# Reading a helical interface: a minibinder for a WGR domain-containing protein

The target is a WGR domain-containing protein, or possibly one domain of it: MRIISQDGMIDVPYEMIALHECDGKIRMNMAGDTGKGTVLAEYSTEAKARKAMEMLHEAYICFSAYKQMSKEQKKILVEVALENERKAIFGLFQFPADDEVEV

The starting design is a minibinder of 83 residues: SDKDREMLIEMLKEIAEALRKKDPEVHEGLLELIEEIKELPEFSEKKVVELFVKVRKKHGEESSNWIFVLIAILPFFQWVKNQ

The two are predicted to dock like this:
């Protein structure tokens, strides 16, 4: 699944990064990276950052379930899903803007 | 079959109870979906999905919990086909 940073400028594979949240910032590290990590998203509160991480995990669950479905069921899921759910099903998740997160 | 209908209803009841406090609108929608499934003259994936879409529109349509309900329903019918 592809993770897109909040500002749209960073695109990374979820399966190859370590994500961590501290003080409202969501950072990623790749294998062999010993630094603080790259900021993918920043939120006004830790509660919003935790909610954004939850939305990412939910998107990954949907993506994983979609991959296991039959061809006919994949078509049904795409047809009945909401627009934002379709992005996750196709393996794309962008961190939402601060004002798009409700806690 | 009637056994398959009952199995789906029990699964949906478990999901509904898990959501009772966290998402009251989806909880209420799931109870409505369960009752409509009980009344279906013909129990099929197509008819259940049609009911799902109808009920979702009435009860917190934007909730992410609805997509989790759908990804439970579809694999259930795949399992039924493989029996």
């Amino acid at each position: 699944m592809r993770i897109i940073s909040q500002d749209g400028m960073i695109d990374v594979p979820y399966e190859m990064i370590a994500l961590h949240e501290c003080d409202g910032k969501i950072r990623m590290n790749m294998a062999g990276d010993t630094g603080k990590g790259t900021v993918l998203a920043e939120y006004s509160t830790e509660a919003k950052a935790r909610k954004a991480m939850e939305m990412l995990h939910e998107a990954y669950i949907c993506f994983s379930a979609y991959k296991q479905m039959s061809k006919e069921q994949k078509k049904i899921l795409v047809e009945v899903a909401l627009e934002n759910e379709r992005k996750a099903i196709f393996g794309l998740f962008q961190f939402p803007a601060d004002d798009e997160v409700e806690v | 079959s009637d056994k398959d209908r009952e199995m789906l209803i029990e699964m949906l009841k478990e999901i509904a109870e898990a959501l009772r406090k966290k998402d009251p609108e989806v909880h209420e929608g799931l109870l409505e979906l369960i009752e409509e499934i009980k009344e279906l003259p013909e129990f099929s994936e197509k008819k259940v999905v049609e009911l799902f879409v109808k009920v979702r529109k009435k009860h917190g349509e934007e909730s992410s919990n609805w997509i989790f309900v759908l990804i439970a329903i579809l694999p259930f019918f795949q399992w039924v086909k493989n029996q």

The site is a mostly helical stretch of the target. Its middle is largely nonpolar and includes Ile61, Cys62, Ala65, Met69, Ile76, Leu77 and Val80, while Glu58, Gln73 and Glu85 offer polar partners. The binder lays helix 4 along this surface through Ser64, Ile67, Phe68, Leu70, Ile71, Leu74 and Pro75, and its helix 3 adds Glu45, Val49, Val53 and Arg56.

All structures and binding effects described here are inferred by computation, not observed in experiments. Each mutant carries one or more mutations in the binder and is compared with the parent sequence, meaning the best design up to that point.

## The face of helix 4

The first mutant combines I67K, I71L and L74H. In the parent sequence, Ile67 rests against target Cys62 and Glu85, and Ile71 against target Ala65, Met69 and Leu77. Binder Leu74 sits among target Met69, Gln73, Ile76 and Leu77, with a backbone hydrogen bond to Gln73. Predicted affinity is far lower, and no reliable binding arrangement emerges. Placing lysine and histidine on a largely nonpolar face is a plausible cause, although the three effects cannot be separated.

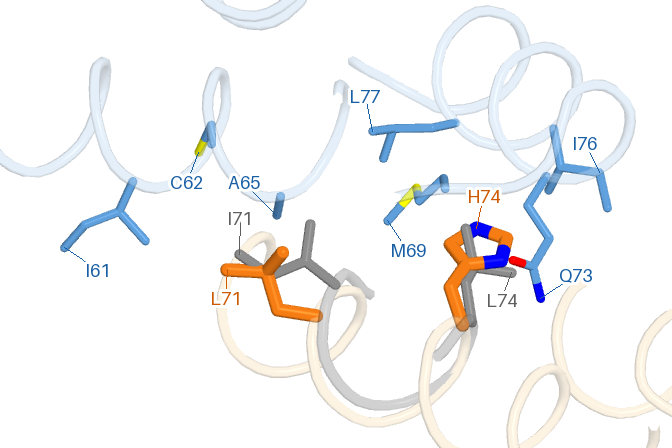
I71L and L74H, with the mutant laid onto the parent's pose, showing old side chains in gray, new ones in orange and target residues, including Ala65, Met69, Gln73 and Leu77, in blue. Throughout, dashed lines are the polar contacts of just the one model drawn; the description keeps to bonds found in a majority of the models.

I67F changes only the isoleucine that meets target Cys62 and Glu85. This mutant is a poorer predicted binder. Its placement on the target is uncertain, so its contacts offer no explanation. Phenylalanine keeps the position hydrophobic, which suggests a difficulty with size or shape in these surroundings.

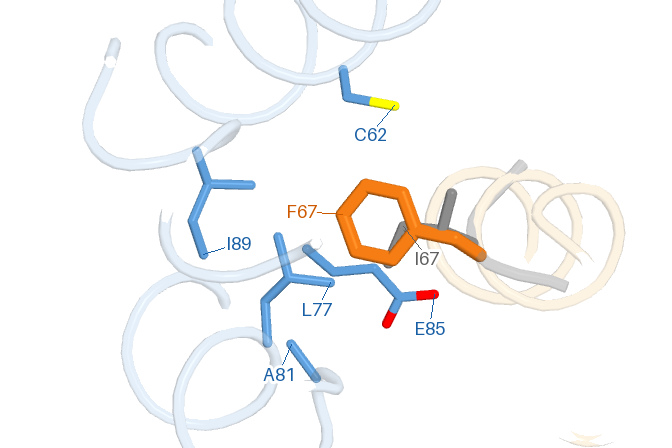
I67F beside target Cys62, Leu77, Ala81, Glu85 and Ile89.

Further along helix 4, Q78N shortens a glutamine that only grazes target Ser70 and Gln73. Predicted affinity is lower. Asn78 grazes the same residues, so the contacts do not account for the loss, though the shorter reach of its amide may matter.

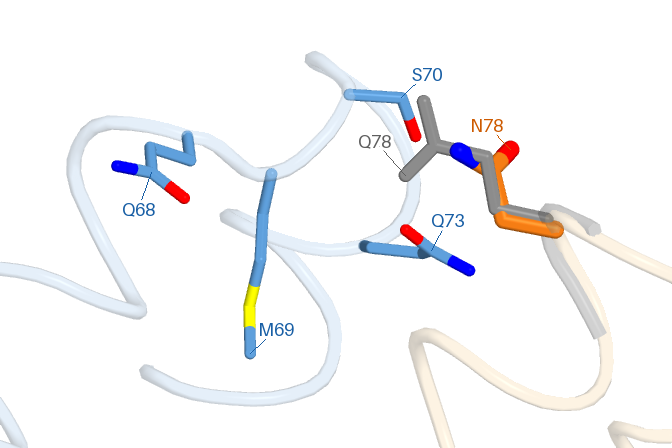
Q78N near target Gln68, Met69, Ser70 and Gln73.

The next mutant spans both contact helices with R56Y, F68H and L70W. Binder Arg56 lies against target Leu82 and forms a salt bridge with Glu85. Binder Phe68 touches target Glu58 and Ile61, and binder Leu70 touches target Leu77 and Val80. The result is a much poorer predicted binder with no well-defined complex. Tyrosine cannot keep the salt bridge, histidine is more polar than phenylalanine, and tryptophan needs more room than leucine; any of these could contribute.

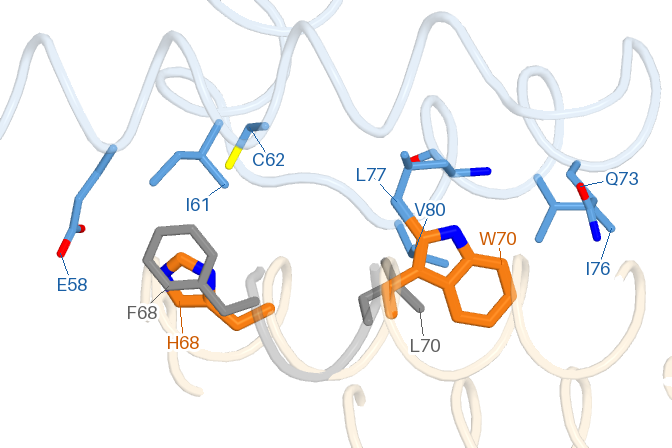
L70W and F68H with target residues including Glu58, Ile61, Leu77 and Val80.

## An outer loop and the Met69 patch of the target

P41E replaces a proline in a binder loop that makes no lasting contact with the target. Predicted affinity is about the same, and the starting design remains the parent sequence. Glu41 also finds no steady partner, as might be expected of a position facing solvent. Binder Phe52 picks up a contact with target Val80, without evident benefit.

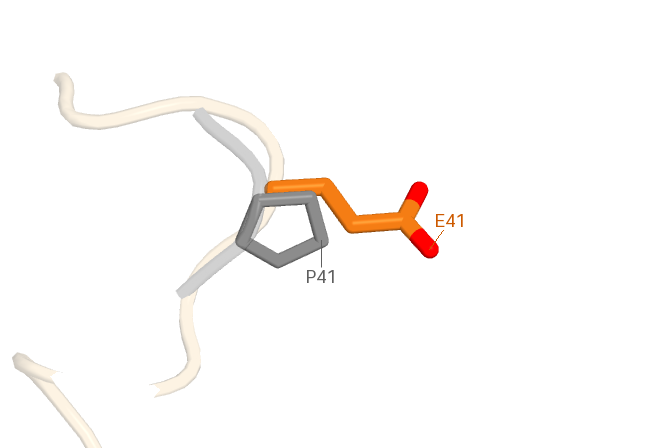
P41E, with no target residue close enough to be drawn.

P75F replaces another proline, this one in helix 4 and touching target Met69. The mutant is a far better predicted binder and becomes the parent sequence. Phe75 keeps the contact with target Met69 and extends to Ala65 and Gln68. Elsewhere, binder Phe52 gains target Val80, binder Ile67 gains target Leu77 and Ala81, and binder Ile71 loses target Leu77.

Two effects probably work together. The ring covers target surface that proline cannot reach, and removing proline restores a backbone NH group, which may let the helix settle into a more regular shape.

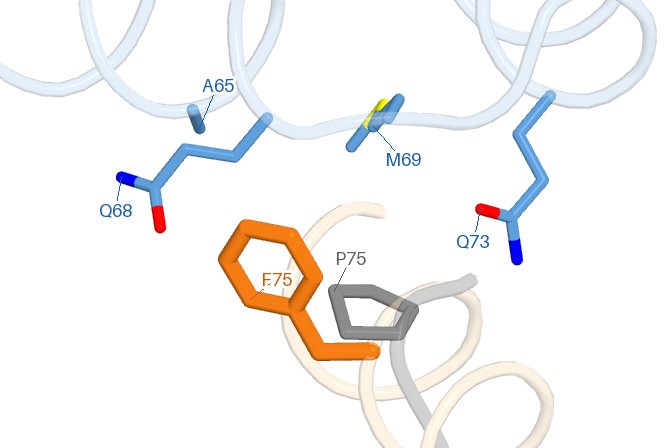
P75F with target Ala65, Gln68, Met69 and Gln73.

## The start of helix 4 and the binder's outer surface

I67F is now made in the sequence carrying Phe75, where Ile67 touches target Cys62, Leu77, Ala81 and Glu85. Predicted affinity is lower. Phe67 retains all those partners and also reaches target Ile89, so wider contact does not by itself mean a better fit. The ring may be awkward to accommodate among its present neighbours.

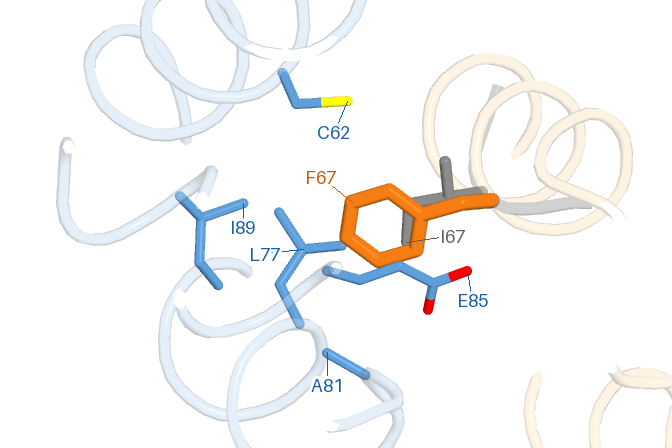
I67F among target Cys62, Leu77, Ala81, Glu85 and Ile89.

On helix 2, E39K reverses the charge of a residue with no steady target partner. The mutant and the parent sequence are comparable predicted binders, and the mutation is not kept. Lys39 likewise stays out of the interface, which probably explains why its charge matters so little.

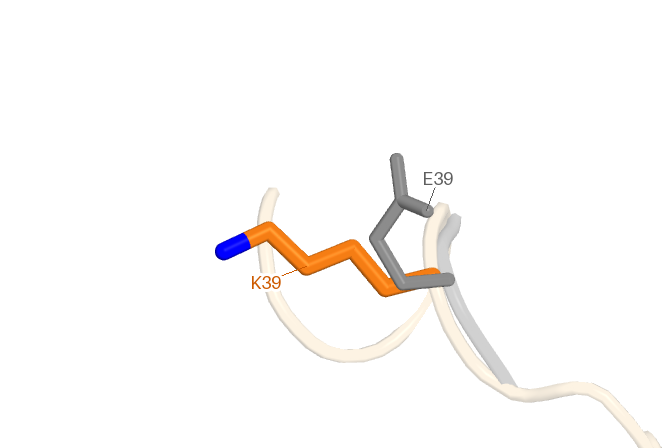
E39K, with no target residue within drawing range.

N65D, I67F and F68L come together on helix 4. Binder Asn65 has no regular contact, Ile67 meets target Cys62, Leu77, Ala81 and Glu85, and binder Phe68 lies against target Glu58, Ile61 and Cys62. Predicted affinity is higher, and all three mutations join P75F in the parent sequence.

Phe67 again adds target Ile89, while Leu68 keeps only target Glu58. Asp65 puts a negative charge near that same glutamate, which is ordinarily unfavorable, and binder Phe52 loses target Val80. The contacts therefore give no simple account of the gain. Since I67F alone lowers predicted affinity in this background, the improvement requires at least one of its companions. Perhaps the smaller residue at 68 lets the helix accommodate a ring at 67, but no mutant isolates either N65D or F68L.

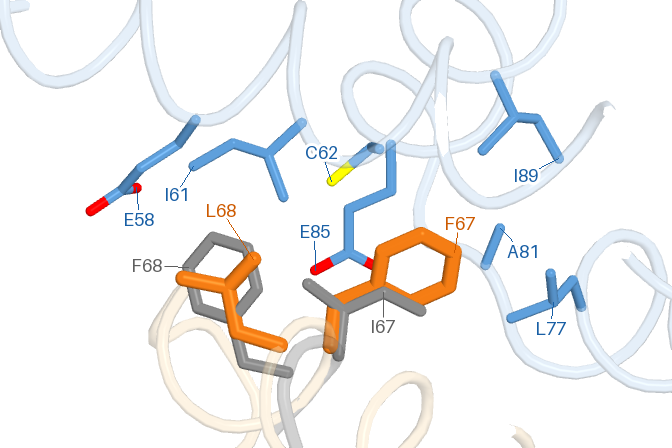
I67F and F68L with target residues including Glu58, Ile61, Cys62, Glu85 and Ile89.

In the loop before helix 4, E62K changes a glutamate that just brushes target Leu82. Predicted affinity is essentially unchanged, so the parent sequence keeps Glu62. Lys62 makes the same glancing contact, suggesting that this edge position accepts either charge.

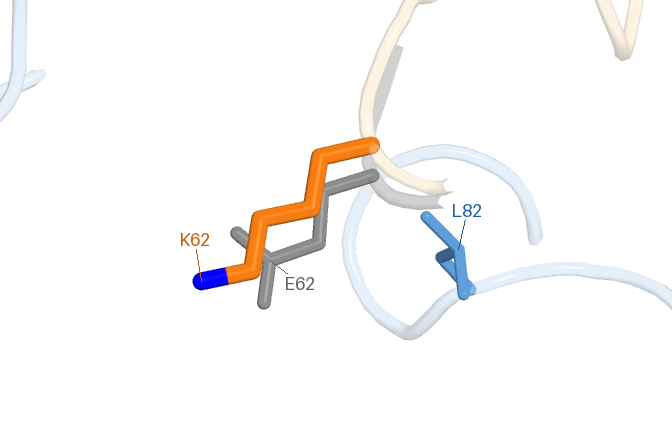
E62K next to target Leu82.

## The middle of helices 3 and 4

V49F enlarges the helix 3 valine that sits against target Ile76. This is a far poorer predicted binder, and it cannot be placed on the target with confidence. A likely reading is that the space beside Ile76 fits a small branched side chain and that a ring holds the surfaces apart.

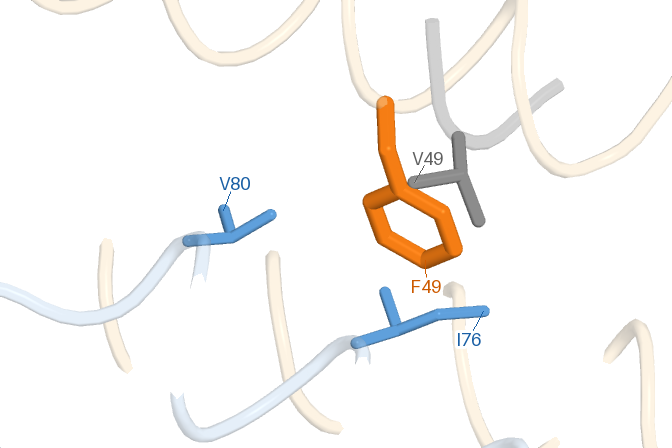
V49F beside target Ile76 and Val80.

Another mutant carries L68K, L74Q and Q78E. Binder Leu68 touches target Glu58, and Leu74 nestles among target Met69, Gln73, Ile76 and Leu77. In this parent sequence, binder Gln78 forms hydrogen bonds to target Gln73 and to the backbone of target Gln68. Predicted affinity is much lower.

Lys68 gains a salt bridge with target Glu58, and Gln74 adds a hydrogen bond to the backbone of target Gln73 but loses Ile76 and Leu77. Glu78 gives up the glutamine's hydrogen bonds, consistent with a carboxylate being unable to donate them. Binder Phe75 also loses target Gln68, while binder Val49 gains target Val80. The new polar interactions apparently cannot repay the combined losses.

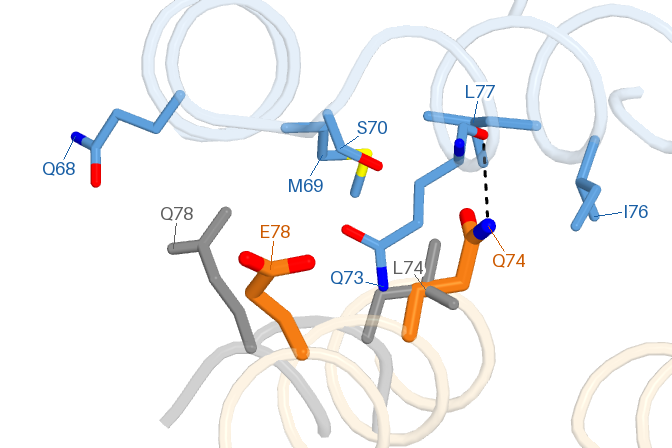
L74Q and Q78E with target Gln68, Met69, Ser70, Gln73, Ile76 and Leu77.

E45R, L68V and L74I alter the helix 3 glutamate that hydrogen-bonds to target Gln73, along with the leucines facing target Glu58 and the patch around Ile76 and Leu77. The mutant is a much poorer predicted binder, with no dependable bound structure. Arginine changes both charge and reach, while valine and isoleucine branch closer to the backbone than leucine and favor helices less. Which change matters most is unresolved.

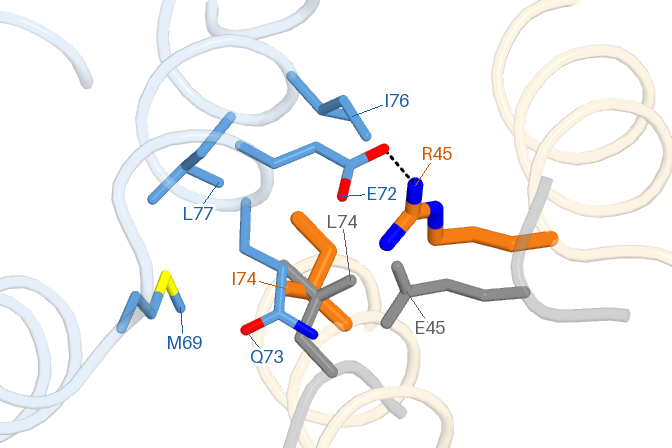
L74I and E45R near target Met69, Glu72, Gln73, Ile76 and Leu77.

I71V removes a single carbon from a side chain that now touches target Cys62, Ala65 and Met69. Predicted affinity is far lower. Val71 still meets Ala65 and Met69 but no longer reaches Cys62. The mutation probably leaves a gap in the middle of the interface, where even a conservative substitution can be costly.

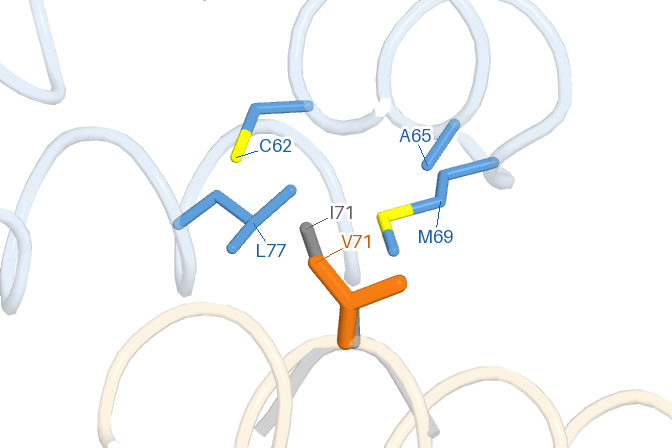
I71V with target Cys62, Ala65, Met69 and Leu77.

F67H, L68W and L74K change three residues along helix 4. Phe67 contacts target Cys62, Leu77, Ala81, Glu85 and Ile89; binder Leu68 contacts target Glu58; and binder Leu74 contacts target Met69, Gln73, Ile76 and Leu77. Together they give a far poorer predicted binder whose position on the target is unclear. Burying a lysine at 74 is a reasonable suspect, as are the more polar ring at 67 and the bulk at 68.

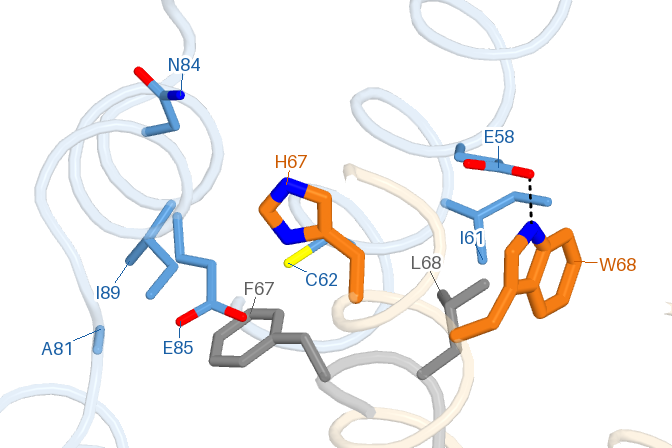
F67H and L68W with target residues including Glu58, Ile61, Cys62, Ala81, Glu85 and Ile89.

## Around target Glu58, Gln68 and Gln73

E62W and S63E fall in the binder loop, where Glu62 and Ser63 lightly touch target Leu82 and Glu85 respectively. They come with L68I, at the leucine facing target Glu58. Predicted affinity is lower for this combination. Trp62 settles against target Leu82, Glu63 has no stable partner, and Ile68 exchanges the contact with target Glu58 for faint ones with Ile61 and Cys62. Looser packing at 68, or repulsion between binder Glu63 and target Glu85, may outweigh anything the tryptophan adds.

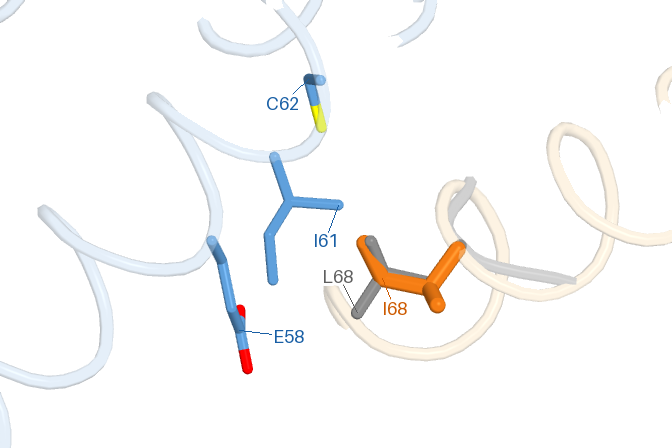
L68I beside target Glu58, Ile61 and Cys62.

The next mutant combines E45Q, I71F and F75Y. Binder Glu45 hydrogen-bonds to target Gln73, Ile71 meets target Cys62, Ala65 and Met69, and binder Phe75 covers target Ala65, Gln68 and Met69. It is a much poorer predicted binder and yields no trustworthy model of the complex. A ring at 71 could overfill a closely fitted space, and the loss of charge at 45 could also matter, but this mutant alone cannot apportion the effect.

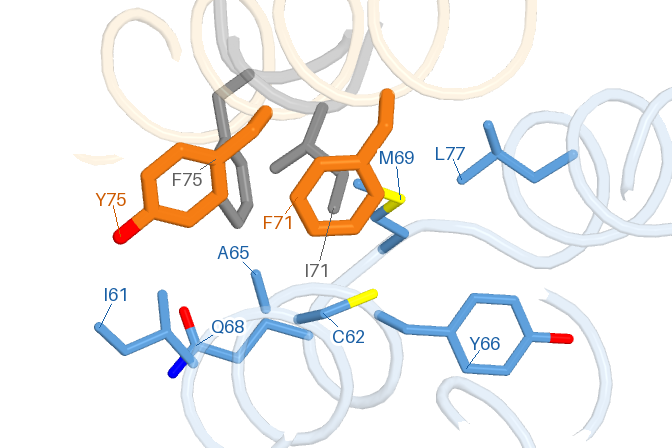
I71F and F75Y with target residues including Cys62, Ala65, Tyr66, Gln68 and Met69.

F75Y by itself adds a hydroxyl to the ring lying over target Ala65, Gln68 and Met69. Predicted affinity stays about level, and the parent sequence retains Phe75. Tyr75 preserves the packing and adds a hydrogen bond to target Gln68, while binder Ile71 loses target Met69. The new bond may do little more than replace one to water. This tolerance suggests that the preceding mutant's loss involves E45Q, I71F or both.

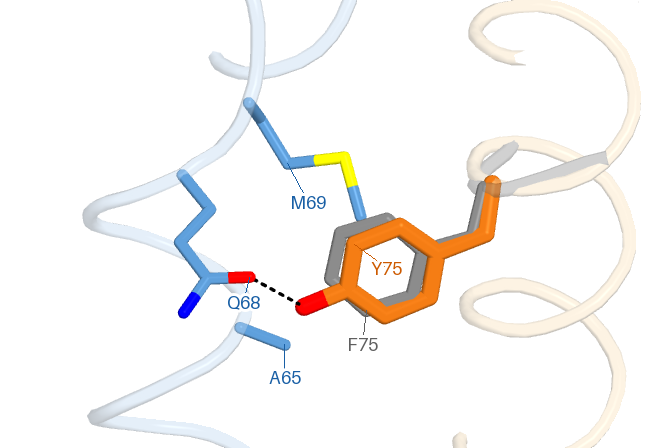
F75Y with target Ala65, Gln68 and Met69.

E45L puts a nonpolar side chain in place of the glutamate that hydrogen-bonds to target Gln73. Predicted affinity is far lower. Leu45 rests against target Ile76, and binder Ile71 gains target Leu77, but the hydrogen bond from position 45 disappears. Binder Gln78 also leaves target Gln73 and bonds to the backbone of target Ser70. Gln73 thus loses side-chain partners on both helices, which the added hydrophobic contact seems unable to offset.

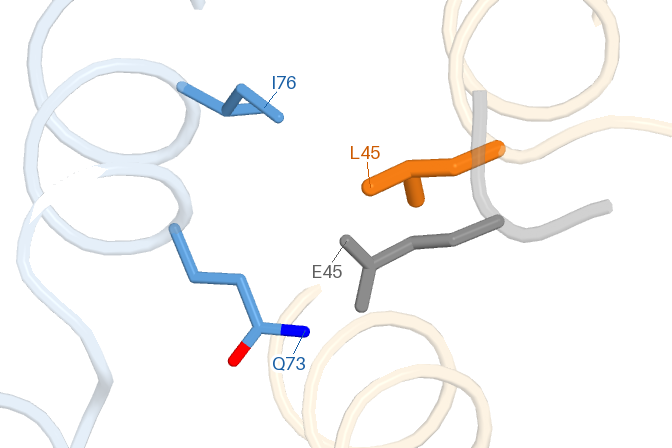
E45L beside target Gln73 and Ile76.

## What this target wants from a binder

The best design overall carries N65D, I67F, F68L and P75F. It is a far better predicted binder than the starting design, and its interface is modelled with confidence.

Its sequence is: SDKDREMLIEMLKEIAEALRKKDPEVHEGLLELIEEIKELPEFSEKKVVELFVKVRKKHGEESSDWFLVLIAILFFFQWVKNQ

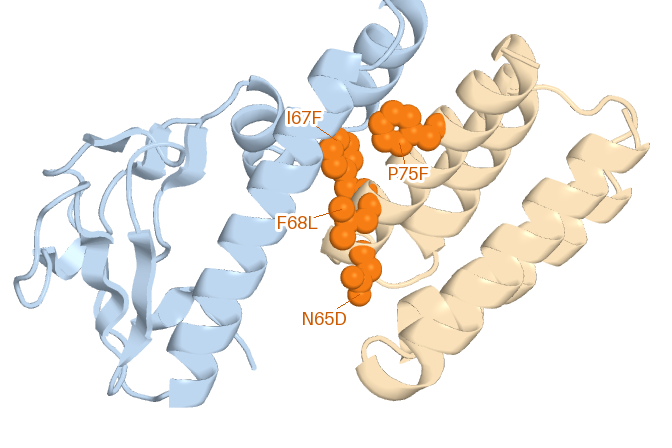
The whole final complex, with the target in pale blue, the binder in pale orange and the side chains that differ from the start as orange spheres.

The predictions favor a closely fitted hydrophobic face on helix 4, built from binder positions 67, 68, 70, 71, 74 and 75. The clearest preference is for an aromatic ring at 75, over target Ala65, Gln68 and Met69, where phenylalanine and tyrosine serve about equally. Position 71 favors isoleucine, with its reach to target Cys62. Binder Leu70 and Leu74 cover the patch around target Leu77, although their replacements appear only alongside other mutations. Phenylalanine at 67 is favored only in the company of binder Asp65 and Leu68, so those three are best treated as a set.

Around this face, the predictions favor a small hydrophobic residue, Val49, against target Ile76, and polar partners for target Gln73 in binder Glu45 and Gln78. The best design also keeps the salt bridge from Arg56 to target Glu85 and the hydrogen bond from Ser64 to target Glu58, though neither is tested alone.

The changes to avoid, by these predictions, are a ring at 49, leucine at 45, shorter side chains at 71 or 78, and combinations that put polar or charged groups into the hydrophobic face. Single charge changes at binder positions 39, 41 and 62 make little predicted difference. At the interface, an added contact is worth judging together with whatever it displaces.